Researcher: An arginine stands out at this site, a positive charge beside a largely nonpolar patch on a DUF2249 domain-containing protein from Arcobacteraceae.

The target sequence is: MNLPKDAKKIKIDNSTVDFYTFIKDGTKYYYFDTSICAAPEPMINAMAGLKIINDTNDKLIMLNHQIPSGLFPRIDKVFDFEIERLEEQNNVLITFTYKKESLAEVDFNNNSCAGV

The starting design, a 73-residue minibinder, is: SITKEEAQKFFKSLSPEQDKKFEDAFAKMFDDDLDKPFDPDKYDLSGFSEKEKEHLKIIFEQYKPYFKKLKNN

Predicted structure:
């Protein structure tokens, strides 16, 4: 993945690698690369980044050498993820987004259904 | 302690079955009482040599503080 020129290196709590932040199309992104790291660094850094985007519209992007199977069962009720395979390097690019389903369920649509 | 390069070489040396047991052990450790010493008998590490188990102990103890901080928010 090619980072924007204006991407900024940041230090985040409880990480083992550098993170980068940038804005694209009005959305704030955080990015990190654990593709050369062994377990448990991919899980540690993903969890640290997910704490930052929790309850926000921000996105987290992870570059890794495989899909971390131990990570997804822990977070799949709270976060959506999109996976892109980078075949030339045998890597995966994973984008995480916080789920907004609970907020959508509490909107005023229930008032229109109350007449049943 | 162990370097990132040494940890990566160890990870890449594992069979698919060993790799799954390795990931499962870290998942269980995250759920365990992290104030207790690492106990290899708590995990299914069948198929690992004693040298490999010693390597796992080093990795577990090195990364345990990160798991403690994640659980504490």
């Amino acid at each position: 993945m090619n980072l924007p020129k204006d991407a900024k290196k940041i230090k985040i709590d409880n990480s083992t690698v550098d993170f980068y932040t940038f804005i694209k199309d009005g959305t704030k992104y955080y990015y990190f690369d654990t593709s050369i790291c062994a377990a448990p660094e991919p899980m540690i850094n993903a969890m640290a980044g997910l704490k930052i985007i929790n309850d926000t519209n921000d996105k987290l992007i992870m570059l890794n050498h495989q899909i971390p199977s131990g990570l997804f069962p822990r977070i799949d009720k709270v976060f959506d993820f999109e996976i892109e395979r980078l075949e030339e390097q045998n890597n995966v690019l994973i984008t995480f987004t916080y789920k907004k389903e609970s907020l959508a369920e509490v909107d005023f649509n229930n008032n229109s259904c109350a007449g049943v | 302690s162990i370097t990132k390069e040494e940890a990566q070489k160890f990870f890449k040396s594992l069979s698919p079955e060993q790799d799954k047991k390795f990931e499962d052990a870290f998942a269980k450790m995250f759920d365990d009482d992290l104030d207790k010493p690492f106990d290899p008998d708590k995990y299914d590490l069948s198929g690992f040599s004693e040298k490999e188990k010693e390597h796992l102990k080093i990795i577990f103890e090195q990364y345990k503080p990160y798991f403690k901080k994640l659980k504490n928010n």

How does it sit?

Modeller: The structures and binding effects here are all computed, and none is measured. The binder's first helix lies by target Ala38 and Glu41. Its second runs from target Ala39 and Pro40 to that arginine, Arg74, and its third crosses target Ile44 toward Asn14 and Lys51. Each candidate is compared with the parent, the best design so far.

Researcher: Does the candidate with Q8E and K28E show enhanced affinity over the parent?

Modeller: No, predicted affinity is greatly diminished. Binder Gln8, in the first helix, hydrogen-bonds to the backbone of target Ala38, while binder Lys28 only grazes Arg74. Glutamate lacks glutamine's hydrogen-bond donor, which may matter, but the candidate has no reliable placement to confirm that.

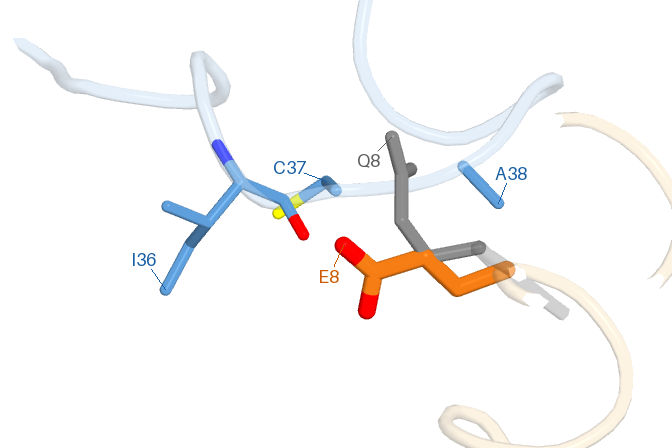
Q8E near target Ile36, Cys37 and Ala38, with the old side chain gray, the new one orange and target residues blue. Throughout, dashed lines are the polar contacts of just the one model drawn; some don't hold up in repeat predictions, and the text doesn't count them.

Researcher: Is the candidate with K4F, Y66E and F67L going to bind worse?

Modeller: Yes, far worse in the prediction, with an uncertain pose. Binder Lys4 loses the charge that pairs with target Glu41. The third helix also gives up two rings: Tyr66, against target Asn14, Thr16 and Ile44, and Phe67, against Pro40 and Ile44. Any of these could contribute.

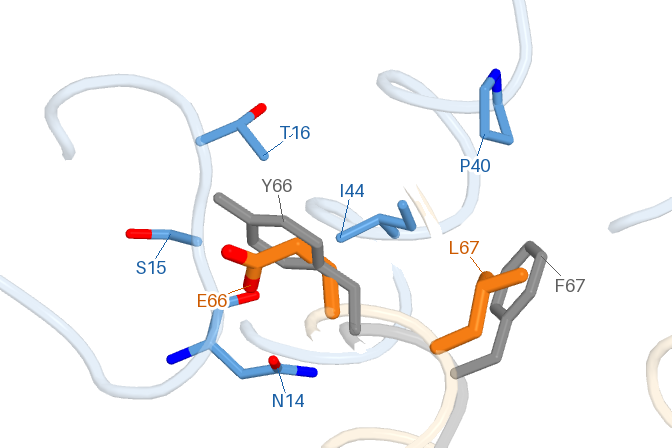
Y66E and F67L laid onto the parent's pose, by target Asn14, Thr16, Pro40 and Ile44.

Researcher: Could D31S, Y66W and L70R give the binder a tighter hold?

Modeller: No, a much looser hold is predicted, without a dependable pose. Serine cannot reproduce binder Asp31's salt bridge to target Arg74, and tryptophan is bulkier than tyrosine. Binder Leu70 rests on target Met47 near Lys51, probably an awkward place for a positive charge.

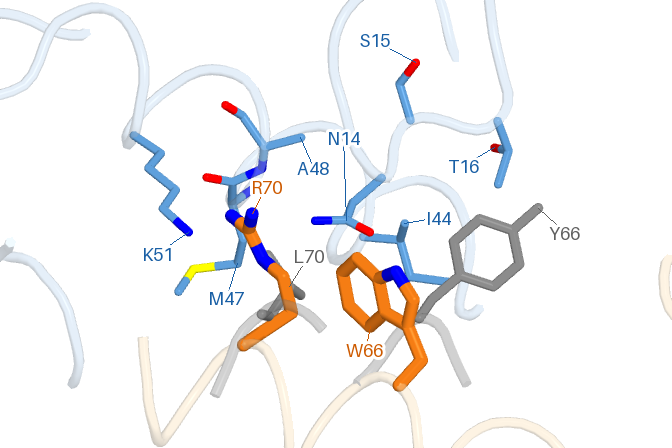
L70R and Y66W near target Asn14, Thr16, Ile44, Met47 and Lys51.

Researcher: Should I expect K69R and L70P to leave binding intact, or change it?

Modeller: Expect a large change for the worse, and an unresolved pose. Arginine could in principle keep binder Lys69's salt bridge to target Asp13. Proline is the likelier culprit, since it disrupts helices and binder Leu70's backbone hydrogen-bonds to target Lys51.

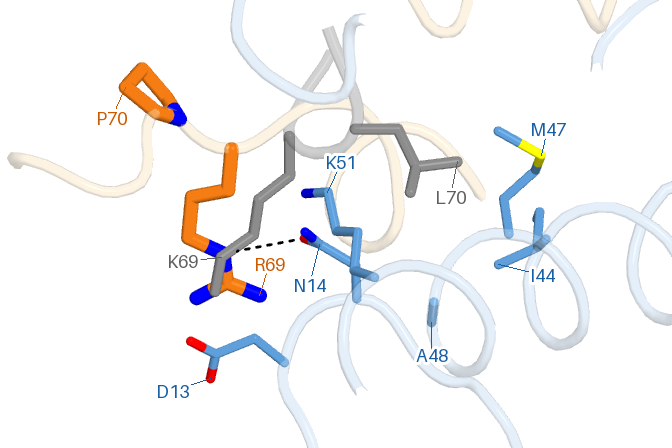
K69R and L70P near target Asp13, Asn14, Met47 and Lys51.

Researcher: Does combining F11Y, F22Y and Y63L enhance binding?

Modeller: No, it reduces predicted binding and leaves the placement doubtful. Binder Phe11 touches target Ala38 and His65, and Phe22 touches Ala39; both gain polar hydroxyls. Binder Tyr63 covers target Pro40, Glu41 and Ile44 and hydrogen-bonds to Glu41, a bond leucine's side chain cannot make.

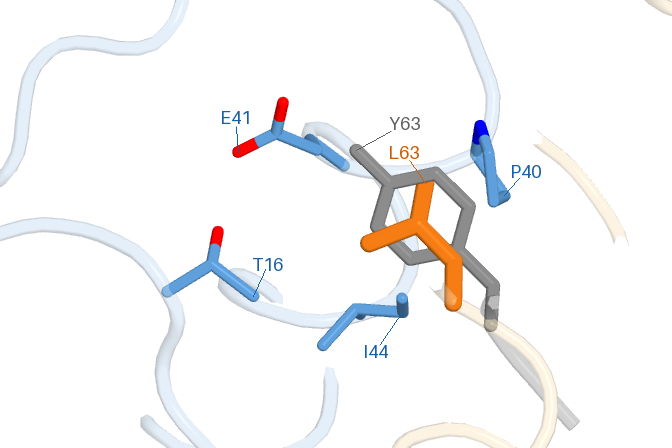
Y63L near target Thr16, Pro40, Glu41 and Ile44.

Researcher: Where does F67Y with K69L and N73D fall: stronger binder, weaker binder, or no change?

Modeller: A much weaker predicted binder, with no trustworthy pose. The swaps bring a hydroxyl toward nonpolar target Pro40 and Ile44, remove the charge facing Asp13, and alter binder Asn73, the terminal residue that hydrogen-bonds to target Lys51. Their effects cannot be separated.

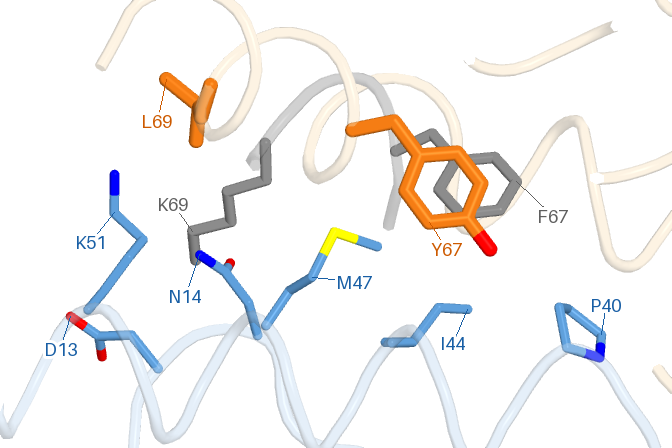
F67Y and K69L near target Asp13, Pro40, Ile44 and Met47.

Researcher: Do E23Q and A27K enhance affinity over the parent?

Modeller: No, computed affinity is diminished and the pose is unsure. In the binder's second helix, Glu23 brushes target Gln66 and Ser69, and Ala27's backbone hydrogen-bonds to Arg74. A lysine so near that arginine may be repelled.

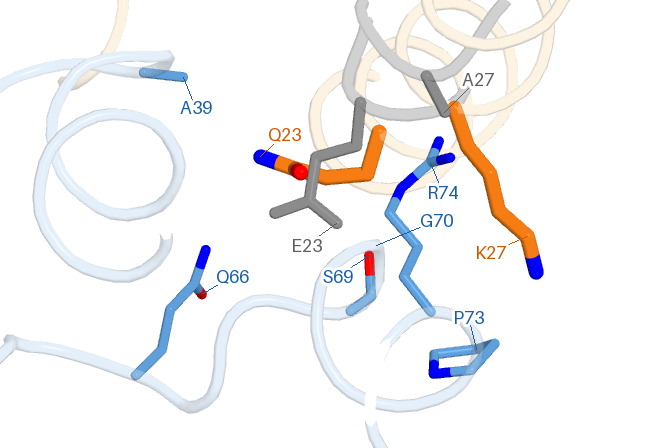
E23Q and A27K near target Gln66, Ser69, Gly70 and Arg74.

Researcher: Will the candidate with D31G and Y63F bind worse?

Modeller: Yes, it is predicted to bind far worse, with no settled placement. Glycine removes the acid that meets target Arg74, and phenylalanine drops the hydroxyl available to target Glu41. Losing two polar links together is a plausible cause.

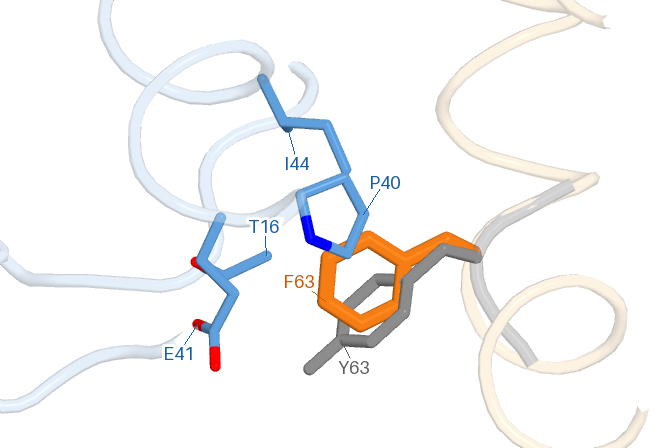
Y63F laid onto the parent's pose, by target Pro40, Glu41 and Ile44.

Researcher: Could Y63V and Y66H tighten the hold?

Modeller: No, the modelled hold is much looser and the pose unreliable. Both binder tyrosines lean on target Ile44. Valine is short and histidine smaller and more polar, so they probably cover that surface poorly.

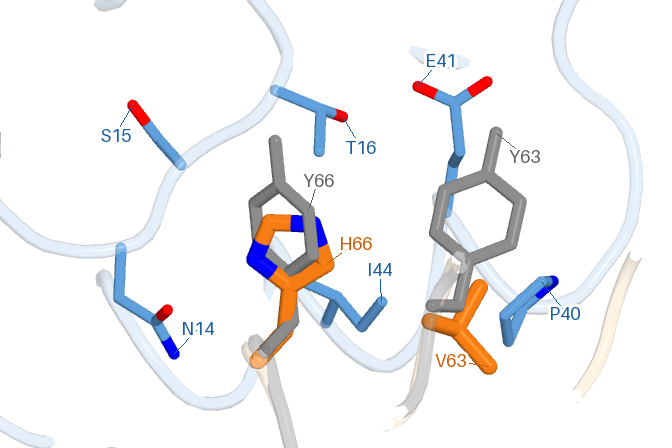
Y66H and Y63V laid onto the parent's pose, by target Asn14, Pro40, Glu41 and Ile44.

Researcher: Do F30D, Y66Q and N73K leave binding intact, or change it?

Modeller: They change it sharply for the worse in the prediction, and the docking is uncertain. Binder Phe30 lies against target Met43 and Arg74; aspartate might suit the arginine but hardly the methionine. The binder also loses its Tyr66 ring and puts a lysine near target Lys51.

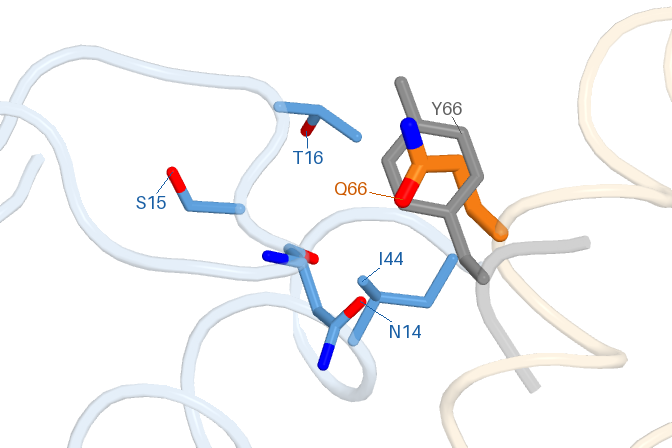
Y66Q near target Asn14, Ser15, Thr16 and Ile44.

Researcher: Does the candidate with F11M, A27L and D32G enhance binding?

Modeller: Yes, it enhances predicted binding and becomes the parent. Binder Leu27 keeps the backbone bond to target Arg74 and now nestles against Met43, Gly70 and Arg74, apparently filling space that alanine leaves open. Binder Met11 touches target Ala39 instead of Ala38 and His65, while Gly32, in a loop, makes no lasting contact. Binder Asp19 gains a hydrogen bond to target Gln66 and Glu23 reaches Met43, although Lys4 lets go of Thr16 and Glu41.

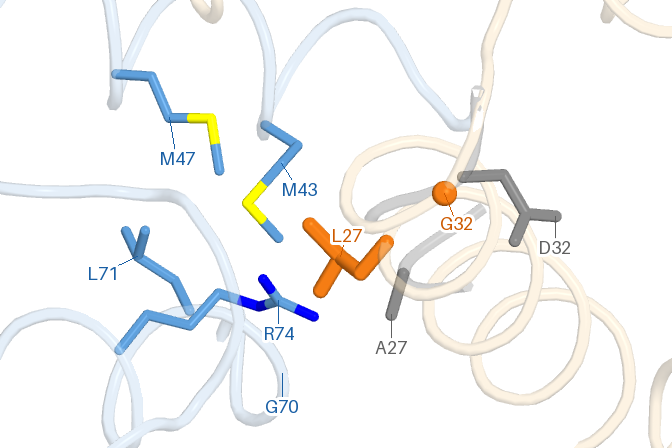
A27L and D32G near target Met43, Gly70 and Arg74.

Researcher: Is D19L with L27A and K28F stronger, weaker, or no change?

Modeller: Much weaker, by prediction. Binder Leu19 loses aspartate's hydrogen bonds to target Gln66 and the Ala39 backbone. Binder Ala27 keeps only its backbone bond to Arg74, and Phe28 finds no partner. The lost bonds and lost packing may both count.

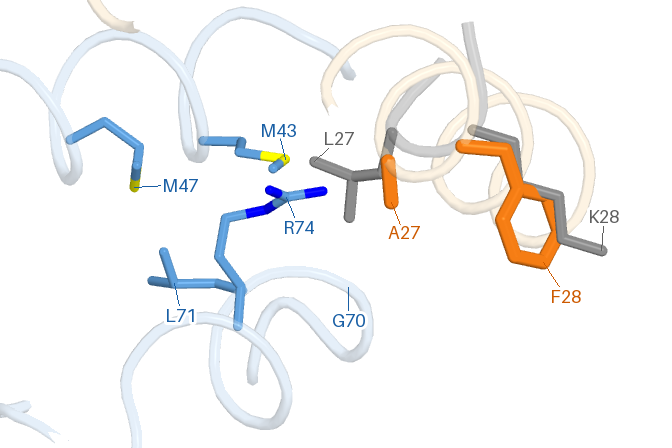
L27A and K28F near target Met43, Gly70 and Arg74.

Researcher: Does the candidate with D31G and N73R show enhanced affinity?

Modeller: No, predicted affinity is diminished. Binder Gly31 only skims target Arg74, so that salt bridge is gone. Binder Arg73 trades the hydrogen bond to target Lys51 for a salt bridge with Asp13, which seemingly fails to compensate.

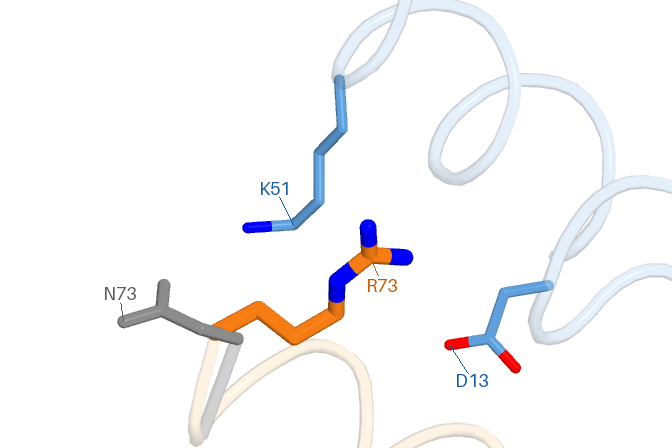
N73R near target Asp13 and Lys51.

Researcher: Are M29A, E52D and K64R going to make binding worse?

Modeller: No, it is predicted to be better, and all three carry forward. These positions in the binder's second and third helices have no persistent target contact before or after. Binder Leu70 picks up target Ile44 and Lys69 loses some contact with Asp13, but that hardly explains the gain.

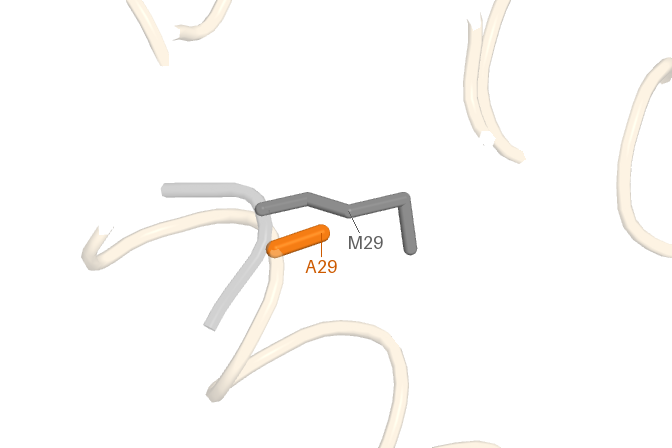
M29A, with no target residue close enough to draw.

Researcher: Could K4L and Q18E give a tighter hold?

Modeller: Yes, a tighter hold is predicted, making this the parent. Neither binder position, in the first and second helices, engages the target consistently before or after. The contacts offer no explanation.

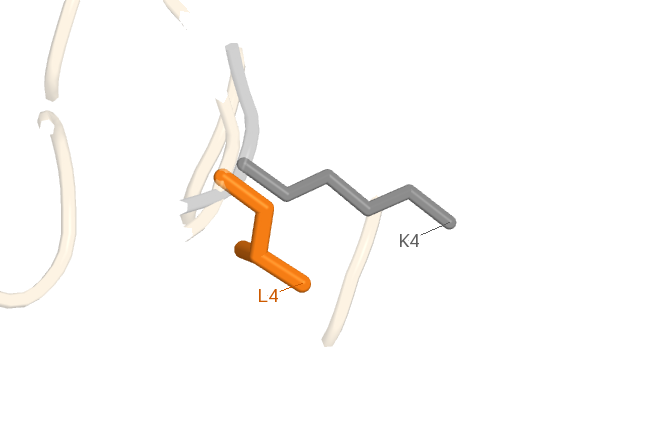
K4L, with no target residue near enough to show.

Researcher: Should I expect F26L, L27A and F67S to preserve binding, or change it?

Modeller: Expect it to become much worse. Binder Leu26 still touches target Ala39 and Pro40, but Ala27 loses Arg74 while retaining Met43 and Gly70. Binder Ser67 gives up target Pro40 and Ile44, and Leu70 slips off Ile44. Shrinking three nonpolar side chains together probably removes too much packing.

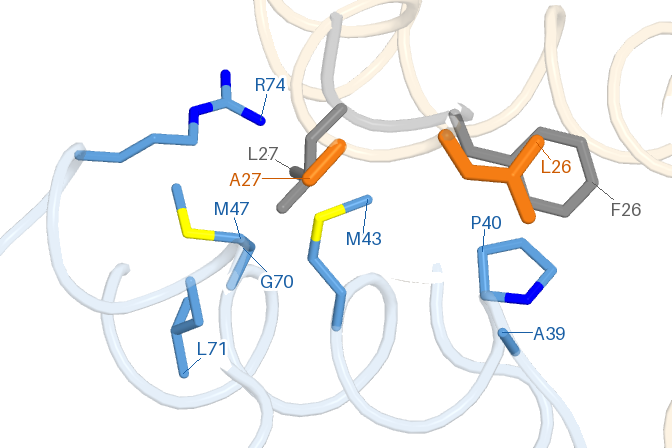
L27A and F26L near target Ala39, Pro40, Met43, Gly70 and Arg74.

Researcher: Do K28S and Y66F enhance binding?

Modeller: No, they reduce predicted binding. Binder Phe66 keeps tyrosine's contacts with target Asn14, Thr16 and Ile44, including the backbone bond to Asn14. Binder Ser28 loses only a glancing touch on Arg74. The missing hydroxyl could matter, but the contacts do not show why.

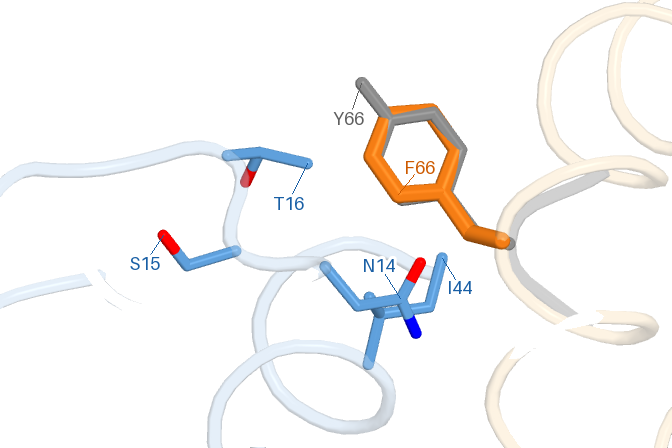
Y66F near target Asn14, Thr16 and Ile44.

Researcher: Which bin suits M11L with Y66S: stronger, weaker, or no change?

Modeller: Weaker, by a wide predicted margin. Binder Leu11 still meets target Ala39. Binder Ser66, however, loses target Asn14 and Thr16 and scarcely reaches Ile44, and Lys69's salt bridge to Asp13 disappears. That points to the missing ring as the likelier cause.

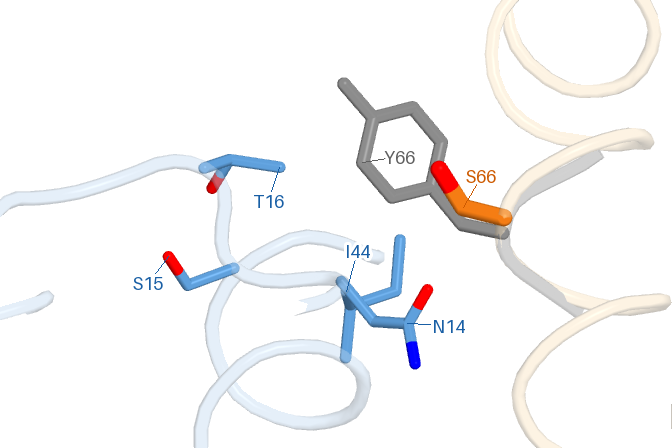
Y66S near target Asn14, Ser15, Thr16 and Ile44.

Researcher: Does the candidate with P16K and F67S show enhanced affinity over the parent?

Modeller: Yes, predicted affinity is enhanced, and both swaps stay. Binder Pro16, in the second helix, merely brushes target Gln66, whereas lysine lies along His65 and hydrogen-bonds to the backbones of His65 and Asn90. Binder Ser67 keeps little contact and Tyr63 leaves target Ile44, but Phe26 now reaches it. The ring at 67 thus seems dispensable here, with Phe26 and Leu27 present and Lys16 added.

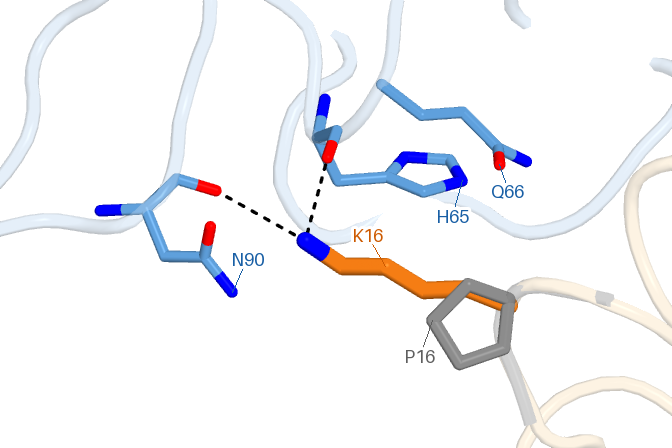
P16K near target His65, Gln66 and Asn90.

Researcher: Which design is best overall?

Modeller: That one, predicted to bind far better than the start, with a confident interface. It carries K4L, F11M, P16K, Q18E, A27L, M29A, D32G, E52D, K64R and F67S.

Its sequence is: SITLEEAQKFMKSLSKEEDKKFEDAFLKAFDGDLDKPFDPDKYDLSGFSEKDKEHLKIIFEQYRPYSKKLKNN

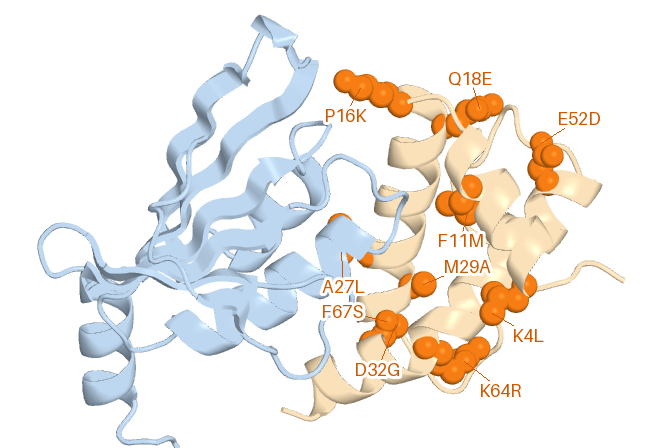
The final complex, with the target pale blue, the binder pale orange and side chains that differ from the start as orange spheres.

Researcher: What does this target want from a binder?

Modeller: Every candidate combines swaps, so individual roles remain inferences. The predictions favor nonpolar bulk across the middle: binder Phe26 over target Pro40 and Ile44, Leu27 against Met43, Gly70 and Arg74, Phe30 on Met47, and Leu70 across Ile44, Met47 and Ala48. They favor tyrosine at binder 63, by target Pro40 and Glu41, and at 66, by Asn14, Thr16 and Ile44.

Around the rim they favor matched polar groups: binder Asp31 for target Arg74, Lys69 for Asp13, Asp19 for His65, Gln66 and the Ala39 backbone, and Lys16 for the His65 and Asn90 backbones. They argue against replacing either tyrosine, removing the acids at binder 19 or 31, shrinking Leu27, and putting a positive charge at 27 or 70 or a proline at 70.